# Fitting a minibinder to a bacterial response regulator

A cysteine sits in a loop at this binding site, flanked by a histidine and an alanine, with a largely hydrophobic helix nearby. The target is a response regulator transcription factor from a Chloroflexota bacterium, possibly just one domain of it. All structures and binding effects described here were computed, not measured.

Target sequence: MVIVPRLFEGPLHAESPRALMVGQYPLVLAALARLVSGPPLNMTVELSTRSDEAIQRVTDEGHELLFCDLRSPPMTGVELATRLTLSSSPTRVVLLADEEDAPLLVAALDCGAAGFFTREASANEFVEGVQAVIAGHCAIGRSLVRLALGRLAGHQPAGGGLYERLSVAERGIFALVGEAQSTREIAAARGISPKTVRNHLGSIYRKLEVRNRSEAIKWSIRMGHQSQAMGPFPISPQAGGG

Starting binder, 77 residues: SQKELHIKIVGKFLEENKEEIKDENGKIDFKKLVKYISENVDNLSLLAYLIRFLFYFKGKEEKIDEYLDYAIKLLKQ

Computed backbone of the complex, before any changes:
């Protein structure tokens, strides 16, 4: 049972904890650095626009915190947090993302990071969360909590989910809809007529309680089924994009 | 241990709020728990522990009561 956000051994004792902030946009980094450099956090902050140097820098320089954008080429913030966790680094990672990427943060809550926020968090909320991380706890921003709880509220416990009402054939067709294939492309892939595909789509929409293709795709994203679009059709690692 | 601390934190929350989250049979109701957390918890650190707990037990909701029993044993130490 792996259930634990990383809990560090008590509070940091430095009067001015050192942090590295990694992200794509220097102006955004500078604004965040100013926020955490002032009271009550009083951190000493160094900036970087490249995630590939981050692990070595925190290892060499002993930063207590690493703030990292989720999208921080060449590596993602999740990859950074994962690597630091696997190497047992004492550095506490706080992940930041744009609101549109909040689902990716929710999917990665087990990566070993101590903090998770979107940029839409208020300054007070962010400072409160960082104080918790400095104290040795984990913090998740309220917009991410709301998204996570919304997904849990919409997910049926075992045996009751709308997705589980789909037949194997319907799940296969639904996966191809999620990959933006047309009715004719789905028909060719399944060896059936376009009329038969449309009949399946009607059944799928009815069972998922959506009215059209656009709503079905939104349903899939909201429920996280894009990663589960591995129904009866094999999906190669290359075709999956990862 | 960190795992025991997490279990104690979540277990304490579940036990203290059991009347608000149990079904008519006295078992923890996952939907009531999710709703209760969304409406009543504002502390970011506690939310972090609870959210990870909820995602772990998604699809295994029947095992939550066993988890609580174990957590209570740890809390009595």
């Amino acid at each position: 049972m792996v259930i634990v956000p990383r809990l560090f051994e008590g509070p940091l004792h430095a009067e001015s904890p050192r942090a590295l902030m990694v992200g794509q946009y220097p102006l955004v980094l500078a604004a965040l650095a100013r926020l955490v450099s002032g009271p009550p956090l009083n951190m000493t902050v160094e900036l970087s626009t490249r995630s590939d140097e981050a692990i070595q820098r925190v290892t060499d320089e002993g930063h207590e915190l690493l703030f990292c954008d989720l999208r921080s080429p060449p590596m993602t913030g999740v990859e950074l947090a994962t690597r630091l966790t696997l190497s047992s680094s004492p550095t506490r990672v706080v992940l930041l993302a744009d609101e549109e990427d909040a689902p990716l943060l929710v999917a990665a809550l087990d990566c070993g990071a101590a903090g998770f926020f979107t940029r839409e968090a208020s300054a007070n909320e962010f400072v409160e969360g960082v104080q918790a991380v400095i104290a040795g706890h984990c913090a998740i921003g309220r917009s991410l909590v709301r998204l996570a709880l919304g997904r849990l509220a919409g997910h049926q416990p075992a045996g009751g989910g709308l997705y589980e009402r789909l037949s194997v054939a319907e799940r296969g067709i639904f996966a191809l809809v999620g990959e933006a294939q047309s009715t004719r492309e789905i028909a060719a892939a399944r060896g059936i007529s376009p009329k038969t595909v449309r009949n399946h789509l009607g059944s799928i929409y009815r069972k998922l309680e959506v009215r059209n293709r656009s709503e079905a795709i939104k349903w899939s994203i909201r429920m996280g089924h894009q990663s589960q679009a591995m129904g009866p059709f094999p999906i190669s690692p290359q075709a999956g994009g990862g | 241990s960190q795992k025991e601390l997490h279990i104690k934190i979540v277990g304490k929350f579940l036990e203290e709020n059991k009347e608000e989250i149990k079904d008519e049979n006295g078992k923890i109701d996952f939907k009531k728990l999710v709703k209760y957390i969304s409406e009543n918890v504002d502390n970011l650190s506690l939310l972090a522990y609870l959210i990870r707990f909820l995602f772990y037990f998604k699809g295994k909701e029947e095992k939550i009561d066993e988890y609580l029993d174990y957590a209570i044993k740890l809390l009595k130490q």

In the starting model, the binder's third helix supplied most contacts, running from target Glu128 and Cys138 to Leu152. Its first helix lay against the target's N-terminal segment. Each mutant was built on the working design, the best one so far, and compared with it.

## Mutant 1: p.His6Glu

The p.His6Glu mutant was predicted to bind better than the starting design. In the binder's first helix, His6 had rested on target Val4, whereas Glu6 lay against Leu7. As the pose shifted, binder Gln2 reached target Phe8, and binder Arg52 lost its hydrogen bond to the target's Leu109 backbone. Glutamate formed no salt bridge, so the benefit may have come from reseating the helix. The mutation was kept.

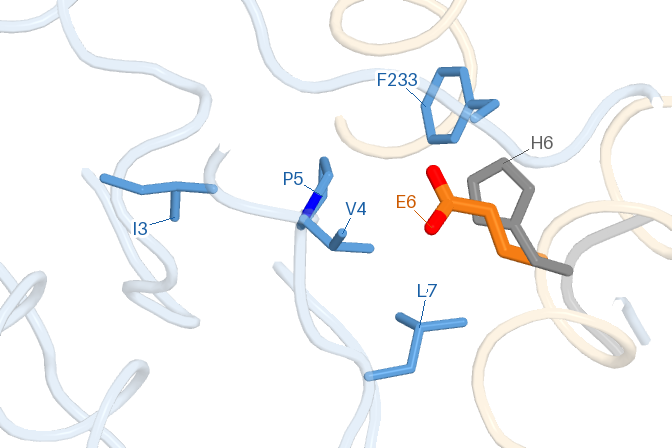
The p.His6Glu mutation near target Val4 and Leu7, with the old side chain gray, the new one orange and target residues blue. Here and below, any dashes link polar atoms that lie close in one sampled model; the discussion ignores those that don't recur across predictions.

## Mutant 2: p.Glu4Asp, p.Leu5Phe, p.Phe30His

Predicted affinity for this trio was compromised. Binder position 4 had no steady contact before or after, and Phe5 only grazed target Leu7. In the second helix, Phe30 had packed against target Leu152, which His30 hardly reached in the shifted pose. A smaller, more polar ring plausibly suited that leucine less well. The trio was discarded.

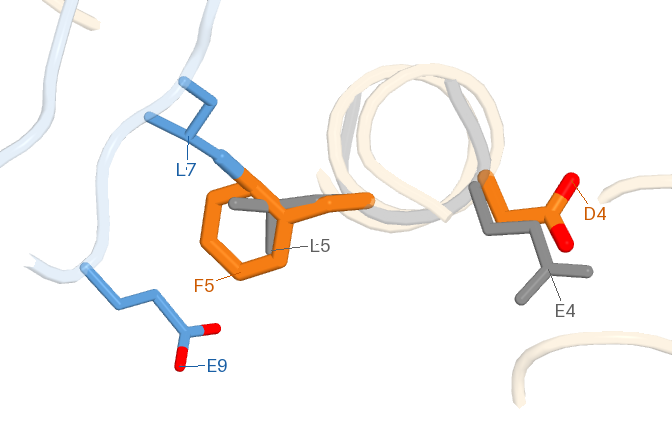
The p.Leu5Phe and p.Glu4Asp mutations near target Leu7 and Glu9, with the old binder overlaid on the new pose.

## Mutant 3: p.Glu6Phe, p.Ile37Val, p.Leu44Ser

The predicted effect of these mutations was weaker binding. Binder Phe6 kept only a glancing contact with target Leu7, as did the shorter Val37 with target Leu149. Binder Leu44 had leaned on target Glu128 and Arg142, while little Ser44 merely brushed Cys138 through Ile140. Packing thinned at all three positions, so none could be blamed alone, and none was kept.

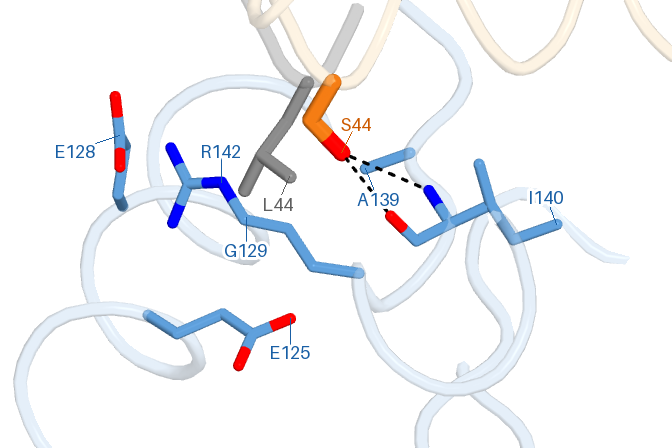
The p.Leu44Ser mutation near target Glu128, Ala139 and Arg142.

## Mutant 4: p.Glu6Tyr, p.Ser45Phe, p.Leu47Phe

This mutant's predicted grip was far looser, and it could not be placed reliably on the target. Previously, binder Glu6 had met target Leu7, binder Ser45 had touched target His137 and hydrogen-bonded to the Cys138 backbone, and binder Leu47 had covered target Val145. Two new rings on the third helix may have crowded the interface, but without a pose that remained a guess. The working design stood.

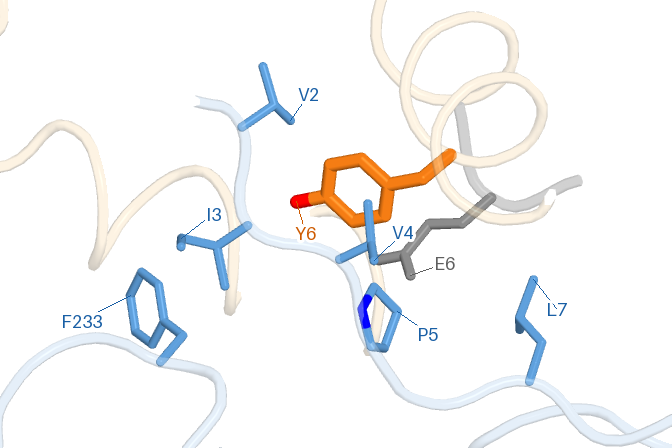
The p.Glu6Tyr mutation beside target Val4, Pro5 and Leu7.

## Mutant 5: p.Arg52Thr, p.Phe57Ile, p.Glu66Lys

Introducing these three brought a predicted decline in binding. The long binder Arg52 had packed on target Pro5, while Thr52 met Ile3 and Val4 in a shifted pose. Binder position 57 lost a faint contact with target Phe233, and position 66 made no steady contact with either charge. These modest changes did not clearly explain the decline. The set was dropped.

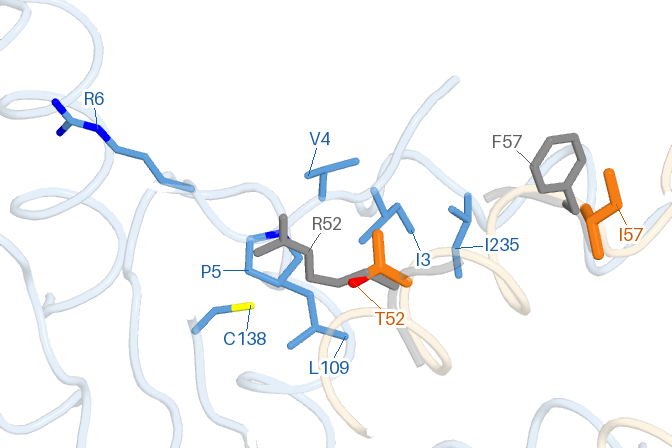
The p.Arg52Thr and p.Phe57Ile mutations near target Ile3, Val4, Pro5 and Ile235.

## Mutant 6: p.Phe30Val, p.Ser45Gln, p.Leu54Ser

Against the working design, this mutant's computed binding was judged far worse, and no dependable pose emerged. Binder Phe30 and Leu54 had both covered target Leu152, so shrinking them together may have stripped away hydrophobic packing. Glutamine also replaced the small binder serine beside target His137 and Cys138. None of the three was retained.

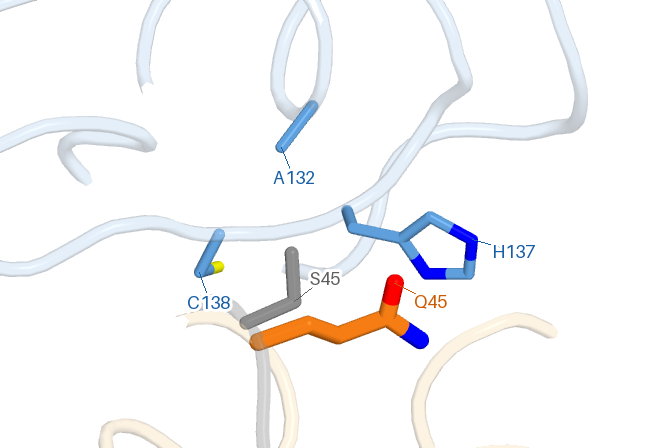
The p.Ser45Gln mutation near target His137 and Cys138, with the mutant overlaid on the earlier pose.

## Mutant 7: p.Gln2Pro, p.Leu5Arg, p.Leu44Met

Predicted affinity for this combination was improved. The pose shifted, with binder Pro2 keeping glutamine's contacts with target Leu7, Phe8 and Glu9. Binder Leu5 had made no steady contact, but Arg5 hydrogen-bonded to the target backbone at Phe8 and Glu9. Binder Met44 traded leucine's contact with target Arg142 for a wider patch comprising Phe117, Glu125, Glu128, Gly129 and Ala139.

Arginine is a good donor for exposed loop carbonyls, and flexible methionine can follow an uneven surface. Either could have helped, but neither was tested alone. All three mutations entered the working design.

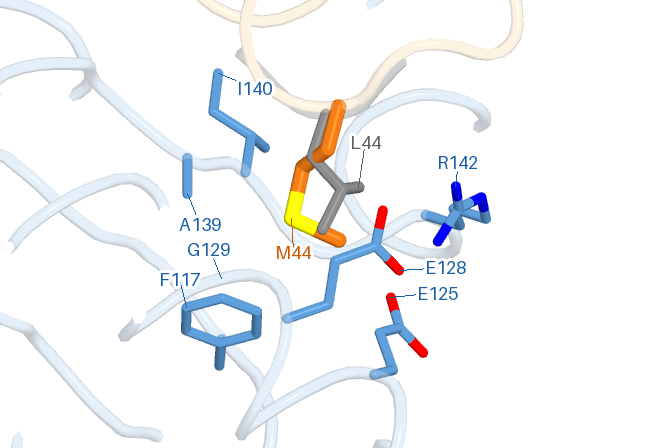
The p.Leu44Met mutation among target Phe117, Glu125, Glu128, Gly129 and Ala139.

## Mutant 8: p.Leu54Tyr, p.Phe55Tyr, p.Phe57Val

The predicted effect here was much weaker binding. Binder Tyr54 still met target Leu152. Binder Tyr55 kept phenylalanine's contacts with target Val106, Leu109 and Leu152 but lost Ala148 and Arg151, and binder position 57 let go of target Ile235. Burying a hydroxyl without a partner is costly, which may have counted against the tyrosines on this greasy surface. The mutant was set aside.

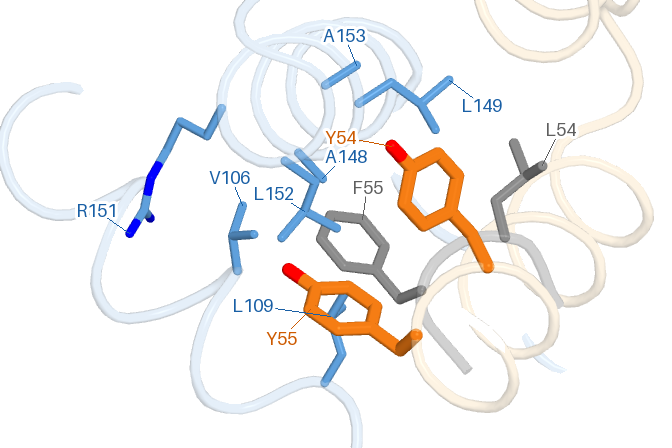
The p.Phe55Tyr and p.Leu54Tyr mutations near target Val106, Leu109, Ala148 and Leu152.

## Mutant 9: p.Glu6Tyr

With p.Glu6Tyr alone, the modelled grip was about as tight as before. Binder Tyr6 spread over target Val4, Pro5 and Leu7, where glutamate had touched only Leu7. However, the pose shifted, costing binder Arg5 its bond to target Glu9 and binder Ile37 its contact with target Leu149. Gains and losses apparently cancelled, so Glu6 stayed. This tolerance hinted that the phenylalanines had been the trouble in mutant 4, though the background differed.

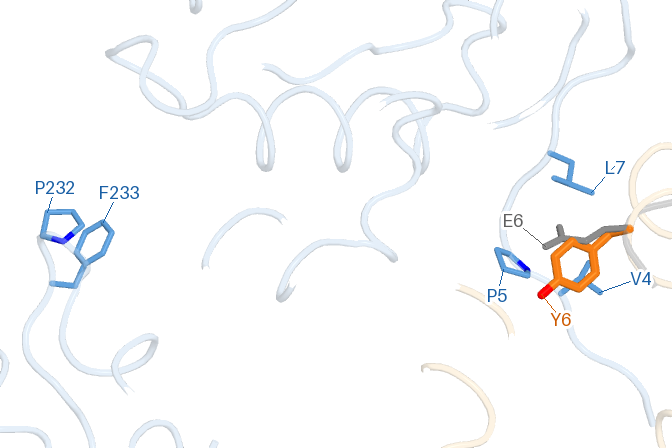
The p.Glu6Tyr mutation beside target Val4, Pro5 and Leu7.

## Mutant 10: p.Met44Thr, p.Arg52Met, p.Glu66Gly

Introducing this set produced a steep predicted decline in binding. Binder Thr44 gave up methionine's broad patch and only skimmed target Cys138 through Ile140 and Arg142, much as serine had in mutant 3. The pose shifted, binder position 52 moved from target Pro5 to Leu109, and position 66 lost target Ile235. Short, polar Thr44 was a plausible culprit, though glycine could also have destabilized the fourth helix. Nothing was carried forward.

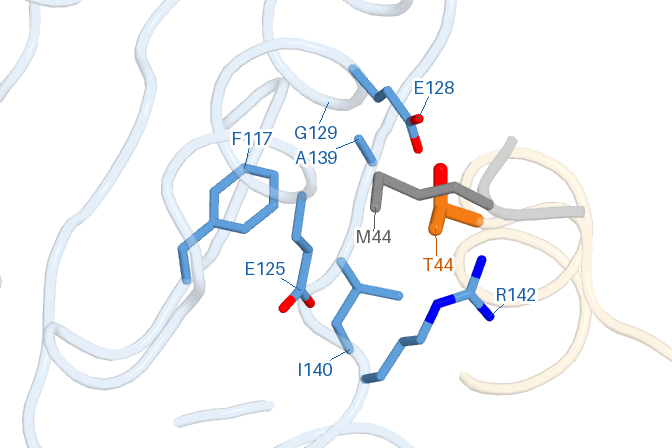
The p.Met44Thr mutation near target Phe117, Glu128, Ala139 and Arg142.

## Mutant 11: p.Ser45Ile

Compared with the working design, p.Ser45Ile was predicted to bind better. Binder Ser45 had touched target His137, and isoleucine kept that contact while adding Ala132. Binder Arg52 also reached target Cys138, although binder Met44 and Phe55 lost target Phe117 and Arg151, respectively. Isoleucine probably filled a small hydrophobic space that serine left open. Longer phenylalanine and glutamine may have fitted poorly there, but both had come with other mutations. Ile45 was adopted.

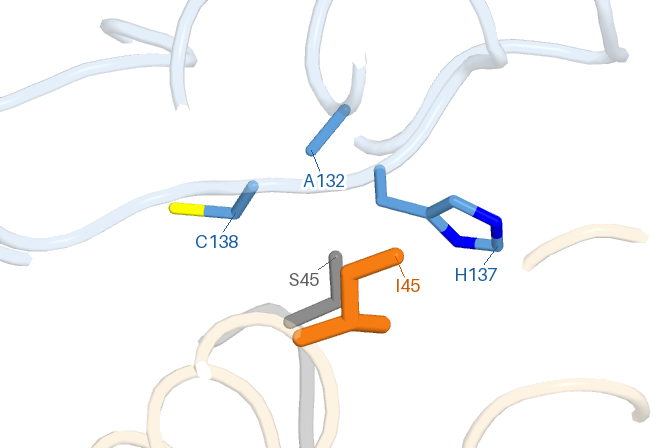
The p.Ser45Ile mutation beside target Ala132, His137 and Cys138.

## Mutant 12: p.Pro2Leu, p.Ala48Ile, p.Leu54Val

Predicted affinity for these three was severely compromised, with no trustworthy pose. Binder Pro2 had lain along target Leu7 through Glu9, and binder Leu54 against target Leu152. Binder Ala48 had nestled against target Cys138, Ala139 and Ile140. So close an approach probably left little room for branched isoleucine, although that mutation was not isolated. The working design was unchanged.

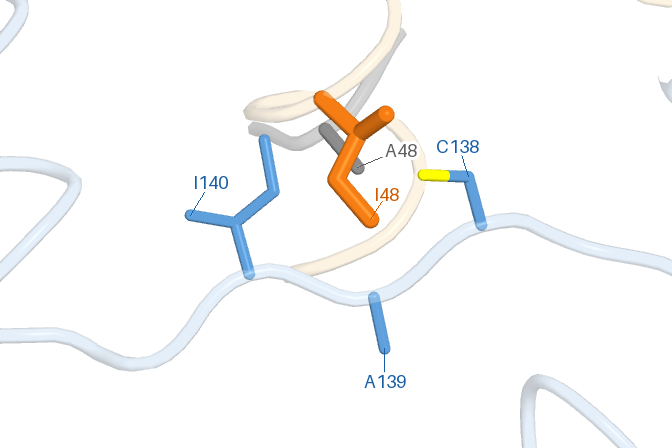
The p.Ala48Ile mutation against target Cys138, Ala139 and Ile140, with the mutant overlaid on the earlier pose.

## Mutant 13: p.Lys3Arg, p.Tyr49Ala, p.Lys58Ile

These mutations were expected to weaken binding. Binder Tyr49 had packed on target Leu7 and hydrogen-bonded to His137, and alanine did neither. In the shifted pose, binder Arg3 newly grazed target Pro5 and Leu7, while binder Ile58 added target His155 to lysine's Leu152 contact. Those additions may not have repaid the loss of the tyrosine's ring and hydroxyl. All three were dropped.

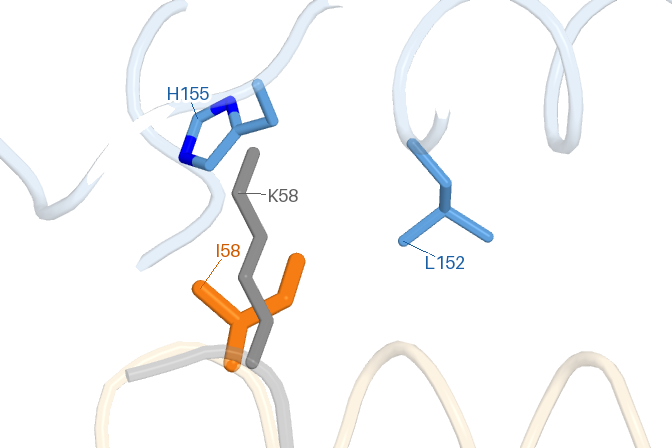
The p.Lys58Ile mutation near target Leu152 and His155, with the old binder overlaid on the new pose.

## Mutant 14: p.Val34Met

The p.Val34Met mutant's predicted grip was looser. In the second helix, Met34 kept valine's contacts with target Leu152 and Ala153 and added Leu149. Despite some gains elsewhere, binder Ile37 lost that same Leu149, and binder Pro2 and Arg5 lost target Phe8 and Glu9, respectively. The longer side chain seemed to displace a neighbor rather than fill a gap. Val34 stayed.

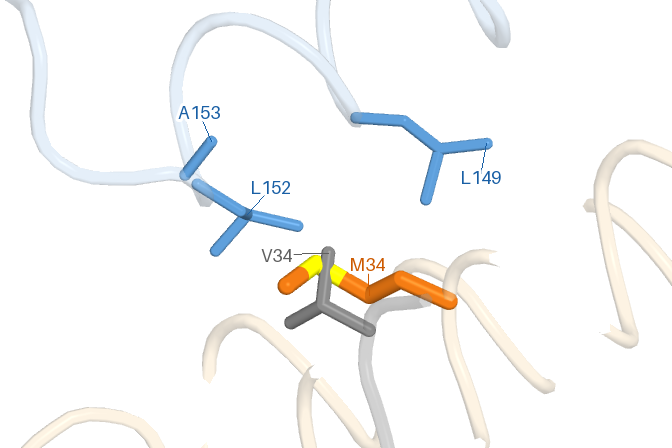
The p.Val34Met mutation against target Leu149, Leu152 and Ala153.

## Mutant 15: p.Glu6Ile, p.Ala48Ser, p.Ile51Pro

Introducing this trio led to a large predicted drop in binding, with a shifted pose. Binder Ile6 kept target Leu7 and added Phe233 and Pro234. Binder Ser48 hydrogen-bonded to the target's Cys138 backbone but lost Ala139 and Ile140. Binder Ile51 had spanned target Ile140, Val145, Ala148 and Leu149, of which proline kept only Val145. Proline also lacks the backbone NH that a helix needs, making it the leading suspect. The mutant was not kept.

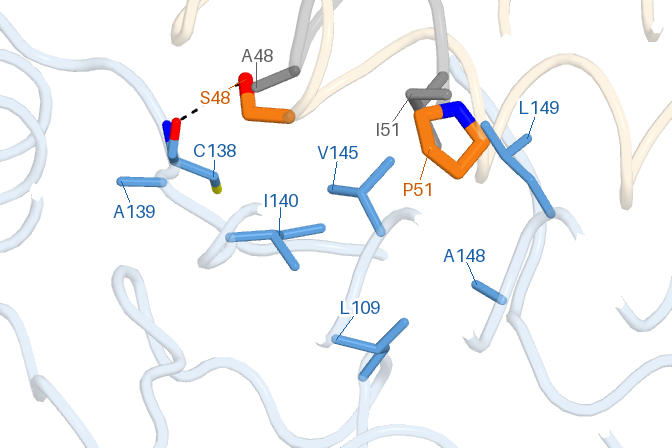
The p.Ile51Pro and p.Ala48Ser mutations near target Cys138, Ile140, Val145 and Leu149.

## What this target wants from a binder

The best design was mutant 11, carrying p.Gln2Pro, p.Leu5Arg, p.His6Glu, p.Leu44Met and p.Ser45Ile. It was predicted to bind far better than the start, with a confidently modelled interface.

Final binder: SPKEREIKIVGKFLEENKEEIKDENGKIDFKKLVKYISENVDNMILLAYLIRFLFYFKGKEEKIDEYLDYAIKLLKQ

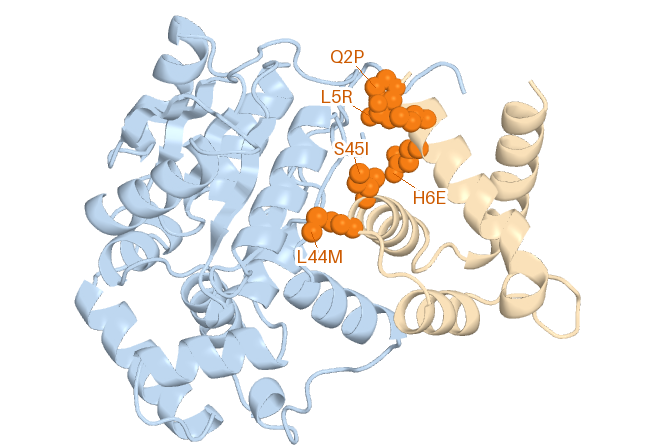
The final complex, with the target pale blue, the binder pale orange and side chains that differ from the start as orange spheres.

The predictions favored a largely hydrophobic third helix on the binder. It had flexible Met44 over target Glu125 through Gly129, Ile45 against target Ala132, and tiny Ala48 against the Cys138 loop. Binder Ile51, Leu54 and Phe55 covered the target's nonpolar face from Val106 and Ile140 to Leu152, supported by compact Val34 and Ile37 from the second helix.

Polar contacts completed the favored interface. Binder Arg5 bonded to target loop backbone, Tyr49 to target His137, and Asp42 formed a salt bridge with target Arg142. At binder position 6, glutamate was preferred to histidine, and tyrosine did about as well as glutamate.

The predictions disfavored methionine at binder position 34. With less certainty, because the mutations came in groups, they also argued against short polar residues at 44, bulk at 48, removing Tyr49, proline at 51 and hydroxyl groups at 54 and 55.